Redesigning a nanobody against an ATP synthase delta/epsilon subunit

The nanobody covered a surface made mostly of beta strands on the N-terminal domain of an ATP synthase F1 delta/epsilon subunit. Nonpolar side chains lay across this face, with a proline-containing loop and charged groups around them. All structures and binding effects here were computed, and none was tested experimentally.

Target sequence: MHLEIVTPEASLVSGEVESVTVPGANGPFQMLNNHAAIVSTLVKGEVKFLGNPSIAEGYENKLSKDKDGKWVMEINSGTVQMADNKIIVLAD

Starting nanobody: EVQLVESGGGVVQPGGSLRLSCVASRISVRDSVMAWYRQTPGNQRDWLATILGLGVTKYADSVKGRFTVSRDNAKNTVYLQMNSLRPEDTALYYCRDLITNYWGQGTLVTVSS

Predicted starting complex, target first:
Amino acid sequence: MHLEIVTPEASLVSGEVESVTVPGANGPFQMLNNHAAIVSTLVKGEVKFLGNPSIAEGYENKLSKDKDGKWVMEINSGTVQMADNKIIVLAD
Amino acid sequence: EVQLVESGGGVVQPGGSLRLSCVASRISVRDSVMAWYRQTPGNQRDWLATILGLGVTKYADSVKGRFTVSRDNAKNTVYLQMNSLRPEDTALYYCRDLITNYWGQGTLVTVSS
Repeated sequence: MHLEIVTPEASLVSGEVESVTVPGANGPFQMLNNHAAIVSTLVKGEVKFLGNPSIAEGYENKLSKDKDGKWVMEINSGTVQMADNKIIVLAD
Repeated sequence: EVQLVESGGGVVQPGGSLRLSCVASRISVRDSVMAWYRQTPGNQRDWLATILGLGVTKYADSVKGRFTVSRDNAKNTVYLQMNSLRPEDTALYYCRDLITNYWGQGTLVTVSS
């Protein structure tokens, strides 16, 4: 599935991933292939994803890796949209 | 290559309305993250509004309630409806595709009596 993480200023992450976990209002939740279409508000927390997507030049220091090899990016708030195996995270 | 062409700018009195258009080519506005910005001389471009494919919209506090972003997928066009215009809304207005990082050339809006 394809992940885009965008802010008002730039697209930060773009590419293919195996999983995405986002900080939903009722707790973290994970999205996998064939997930139903969803729009959800995100709270302060971590966006985690497994894969090797492209990271925008100059933004590599905003991401880290956890012990399981997942990329981790902290956000203050946002919105996630998933449809047709494409995930867009609009992060604040 | 992606092209974005803004139009609809002009001169309007305070309290008036304008509708800006952004016609896209080589991308689908339905499948992208489209946004509007404005710029006054000597200042950075200010974000105004964003629209996503499933109808998610987000606005800067300075324009919330006065501006509405929308799109027409059949015309591959994004709109900015601007109501209750004020002199401080005078600026060059740009649309942008955040996925490809392409900008239009801008359309000038002047609000003056």

Numbering ran sequentially along each chain, not by an antibody scheme. At the start, the nanobody's CDR loops met the target's Val39, Ile88 and Leu90, among others, while its framework residues Tyr37 and Trp47 met target Pro8. Each round altered the current lead, the best design so far.

In round 1, the V33T and R96K substitutions were predicted to reduce affinity greatly. Val33 in CDR1 had rested against target Ile88, and Arg96 in CDR3 had hydrogen-bonded to the backbone of target Glu9. The variant could not be placed reliably, so neither change could be singled out.

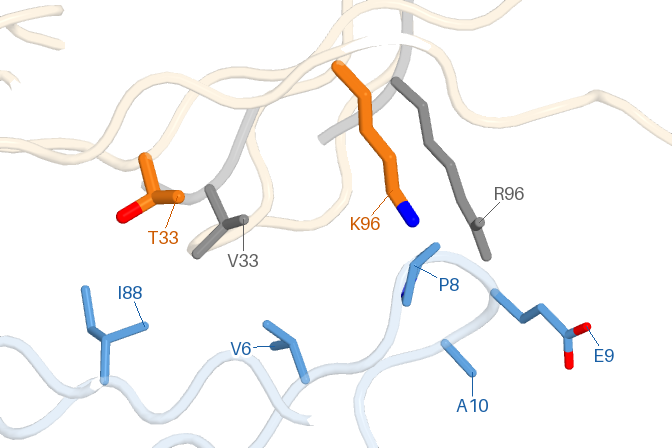
V33T and R96K near target Glu9 and Ile88, with old side chains gray, new ones orange and target residues blue. Dashes in these pictures mark polar contacts in a single prediction; only those that persist from model to model count as bonds in the text.

In round 2, binding by the G53T and L54N variant was predicted to fall far below the current lead's. In CDR2, Gly53 had grazed target Gln81, while Leu54 lay against Val39 and Gln81 and hydrogen-bonded to the latter through its backbone. No dependable binding arrangement emerged; added bulk, added polarity or both may have interfered.

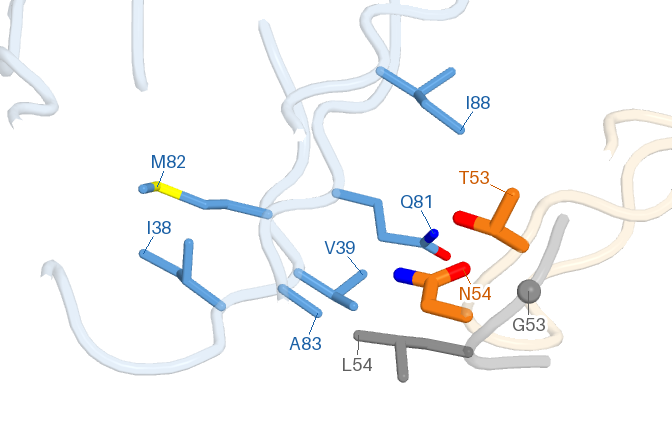
G53T and L54N laid onto the earlier pose, near target Val39 and Gln81.

In round 3, D31S with L98I was predicted to stabilize binding, and this variant became the current lead. Ser31 in CDR1 kept the backbone hydrogen bond that aspartate had made to target Lys86. In CDR3, Leu98 had touched target Ala10, whereas Ile98 also reached Val6 and Pro8. Isoleucine's earlier branching may have fitted better, although the changes were not tested separately.

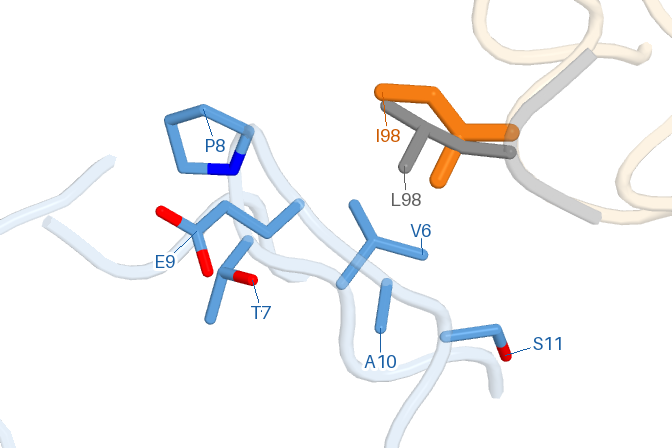
L98I beside target Val6, Pro8 and Ala10.

In round 4, the V33A and T50V substitutions enhanced predicted affinity, and both were carried forward. Val33 had by then contacted target Val6 and Ile88, while alanine only brushed Val6. In CDR2, Val50 met target Leu90 as threonine had. Replacing a hydroxyl with a methyl plausibly suited that nonpolar neighbor, but the gain belonged to the pair.

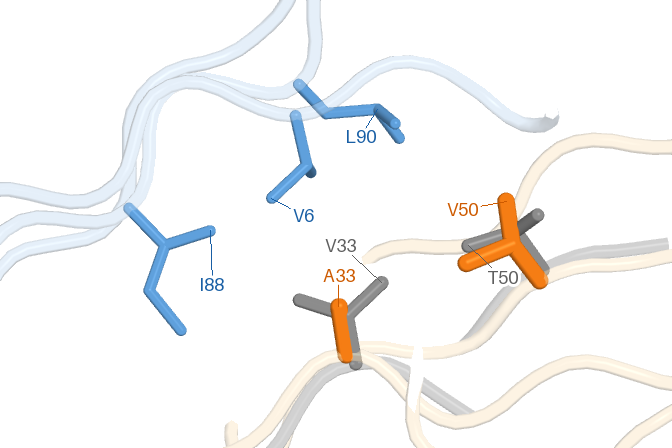
V33A and T50V with target Val6, Ile88 and Leu90.

In round 5, the R30V variant underperformed the current lead in predicted binding. Arg30 in CDR1 had formed a salt bridge with target Asp84, and the short, uncharged valine made no lasting contact. Losing that charge pair probably outweighed a new backbone hydrogen bond from the nanobody's Gly53 to target Gln81.

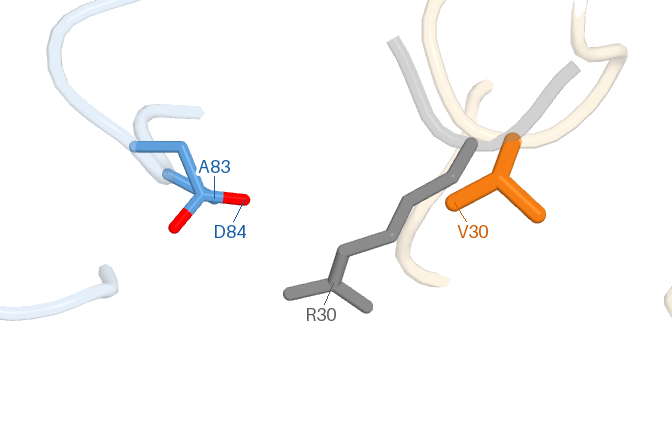
R30V near target Ala83 and Asp84.

In round 6, S32M was computed to destabilize binding. Ser32 in CDR1 had only skimmed target Ile88, and methionine, despite its length, found no steady partner. So small a difference in contacts did not explain the decline.

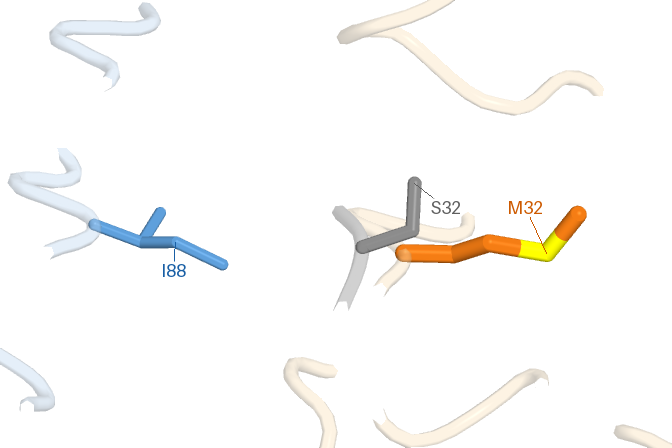
S32M near target Ile88.

In round 7, the L54T substitution sharply reduced predicted affinity. Threonine kept leucine's contacts with target Val39 and Gln81, including the backbone hydrogen bond, and added another hydrogen bond to Gln81. A smaller, more polar side chain probably covered Val39 less well, as asparagine may have in round 2. An extra hydrogen bond need not help, since both partners must first give up bonds to water.

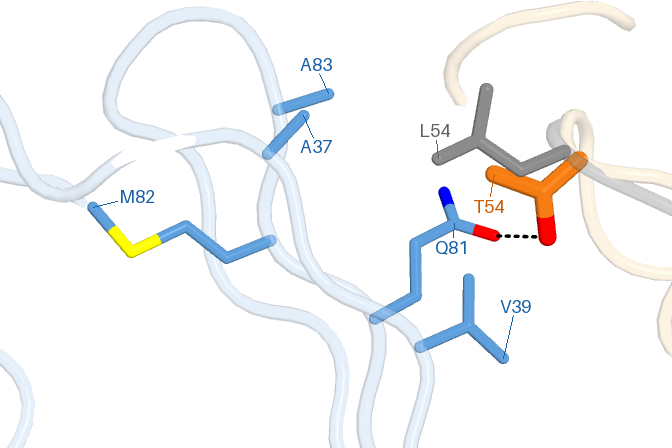
L54T beside target Val39 and Gln81.

In round 8, the K58W variant outperformed the current lead in predicted binding and replaced it. Lys58 in CDR2 had formed a salt bridge with target Asp92. Tryptophan instead spread across Pro8, Gly78, Leu90, Ala91 and Asp92 and hydrogen-bonded to Thr79. The nanobody's Val50 also reached Pro8, and its Gly53 gained a backbone hydrogen bond to Gln81. The broad indole ring apparently buried enough surface to repay the lost charge pair.

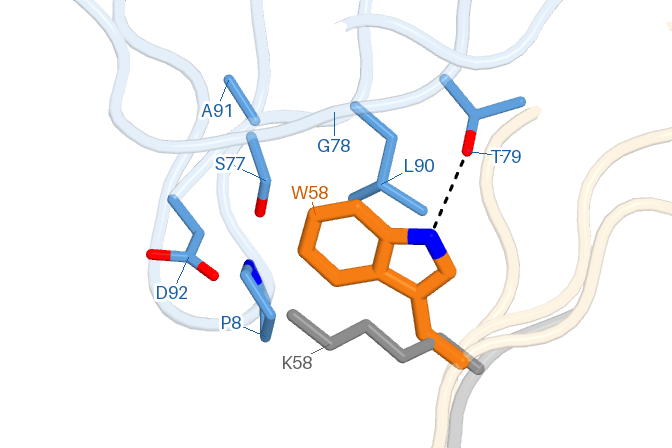
K58W with target Pro8, Thr79, Leu90 and Asp92.

In round 9, G53T alone was predicted to be strongly destabilizing for binding. Glycine's backbone hydrogen bond to target Gln81 gave way to a threonine that hydrogen-bonded to Gln81 and touched Ile88. The nanobody's Leu54 gained target Ala83, but Val50 and Ile98 lost Pro8, and Trp58 lost Ala91. Making room for a side chain may have shifted the whole interface, which would also fit round 2.

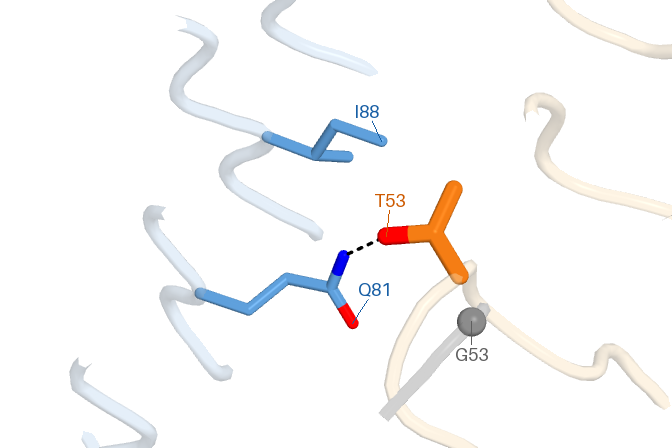
G53T beside target Gln81 and Ile88.

In round 10, the I99M substitution caused a large drop in predicted affinity. Both residues at this CDR3 position lay against target Glu4 and Ile88, so the contacts offered no explanation. Flexible methionine may have paid more to hold still than the stiffer, branched isoleucine.

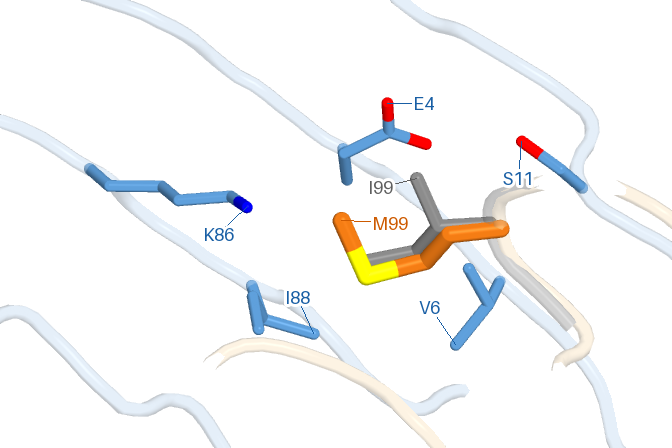
I99M near target Glu4 and Ile88.

In round 11, the V56L variant's predicted binding trailed the current lead's. Leucine kept this CDR2 position's contacts with target Val39 and Thr79, and the nanobody's Trp58 additionally reached target Ser77. No contact was lost, leaving the cause unclear, though compact valine may simply have fitted better.

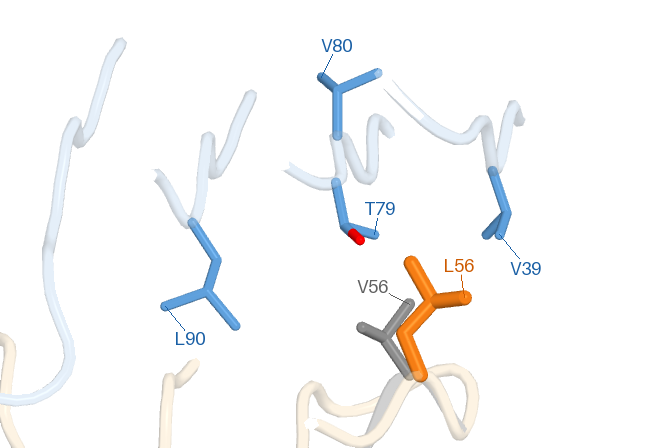
V56L beside target Val39 and Thr79.

In round 12, W58V with I98W was computed to destabilize binding severely. Val58 only grazed target Thr79 and Leu90, surrendering tryptophan's broad coverage. Ile98 had lain along target Val6, Pro8, Ala10 and Ser11, whereas Trp98 met Val6, Thr7, Pro8 and Leu90. The nanobody's Val50 lost Pro8 and Leu90, and its Arg96 switched from the Glu9 backbone to that of Pro8. Removing bulk at one site and adding it at another seemed to disturb the shared fit.

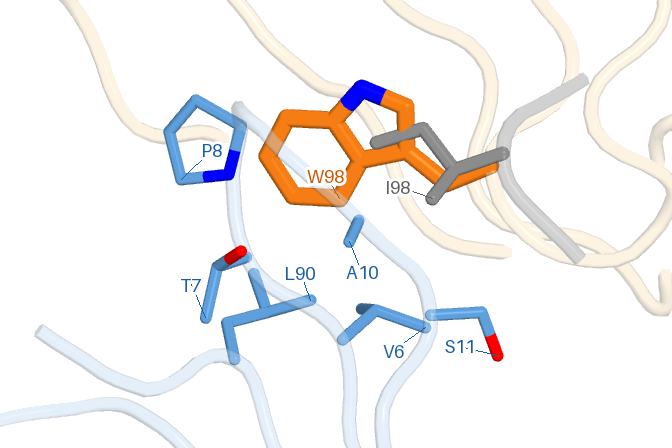
I98W with target Val6, Thr7, Pro8 and Leu90.

In round 13, the R96F and I99F substitutions reduced predicted affinity steeply, and the modeled complex was too uncertain to interpret. Phenylalanine's side chain could not replace the hydrogen bond from Arg96 to the target's Glu9 backbone, and a ring may have crowded the place Ile99 had held against Glu4 and Ile88.

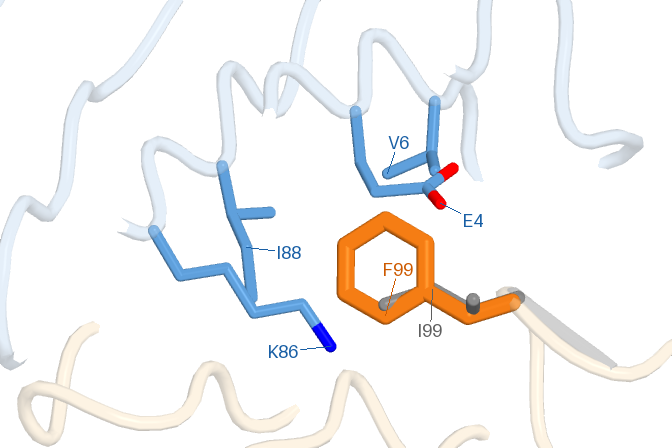
I99F laid onto the earlier pose, near target Glu4 and Ile88.

In round 14, the I98Y and I99S variant fell far short of the current lead in predicted binding, with no trustworthy placement on the target. Tyrosine may have been too large for Ile98's seat along target Val6, Pro8, Ala10 and Ser11, or serine too small and polar to cover Ile88 as Ile99 had.

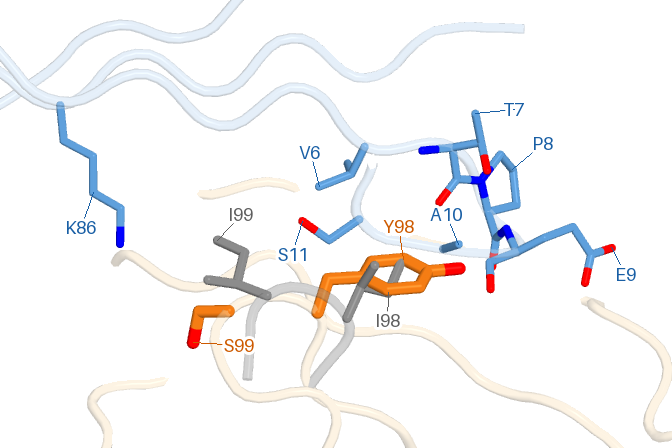
I98Y and I99S laid onto the earlier pose, near target Val6, Pro8 and Ala10.

In round 15, L52F was predicted to be highly destabilizing for binding. Leu52 in CDR2 had nestled against target Gln81, Ile88 and Leu90, but the variant's position could not be determined with confidence. Both side chains were nonpolar, suggesting a problem of size or shape.

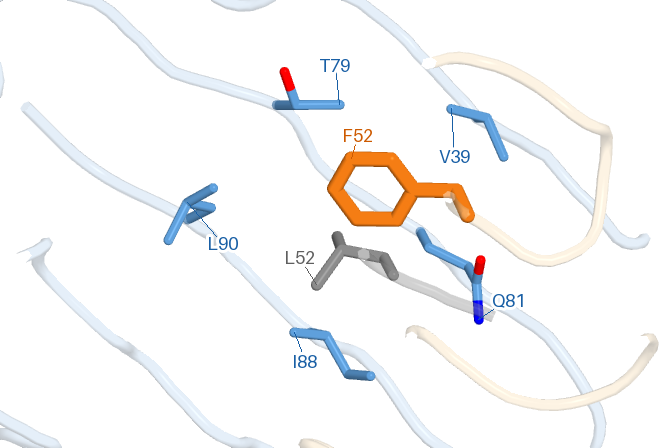
L52F near target Gln81, Ile88 and Leu90.

In round 16, the L54D and I98P substitutions greatly reduced predicted affinity, again leaving no reliable complex. Aspartate would have put a charge where Leu54 covered target Val39, and proline would have constrained CDR3 while removing Ile98's reach from Val6 to Ser11. Either could have been responsible.

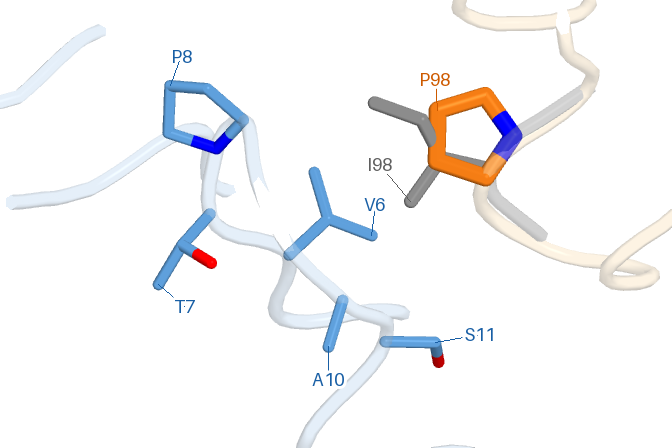
I98P laid onto the earlier pose, near target Val6, Pro8 and Ala10.

The best design overall was the lead from round 8, carrying D31S, V33A, T50V, K58W and L98I. Its predicted binding was far better than the starting nanobody's, and its interface was modeled with confidence.

Final nanobody: EVQLVESGGGVVQPGGSLRLSCVASRISVRSSAMAWYRQTPGNQRDWLAVILGLGVTWYADSVKGRFTVSRDNAKNTVYLQMNSLRPEDTALYYCRDIITNYWGQGTLVTVSS

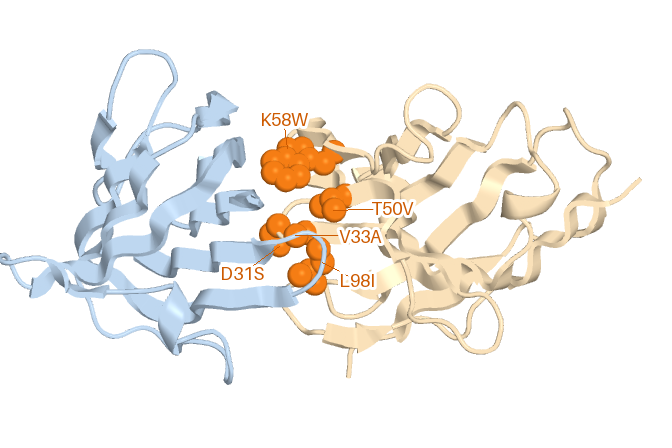
The final complex, with the target pale blue, the nanobody pale orange and changed side chains as orange spheres.

The predictions favored close-fitting nonpolar coverage of this target. In CDR2, that meant tryptophan at 58 across target Pro8 through to Asp92's strand, leucine at 52 against Ile88 and Leu90, and leucine at 54 and valine at 56 over Val39. In CDR3, it meant isoleucine at 98 by target Val6 and Pro8, and at 99 by Glu4 and Ile88. The nanobody's Ser31, Ala33, Val50 and Ile98 were favored only as members of paired changes.

The predictions also supported keeping glycine at 53, serine at 32 and arginine at 30, within reach of target Asp84. The nanobody's Arg96 hydrogen-bonded to the target backbone and was never changed alone, while its Tyr37 and Trp47 met Pro8 and were never varied. The changes to avoid, on these predictions, were polar residues at 54, methionine at 99, leucine at 56 and an aromatic ring at 52, and, less certainly, rings at 96, 98 or 99.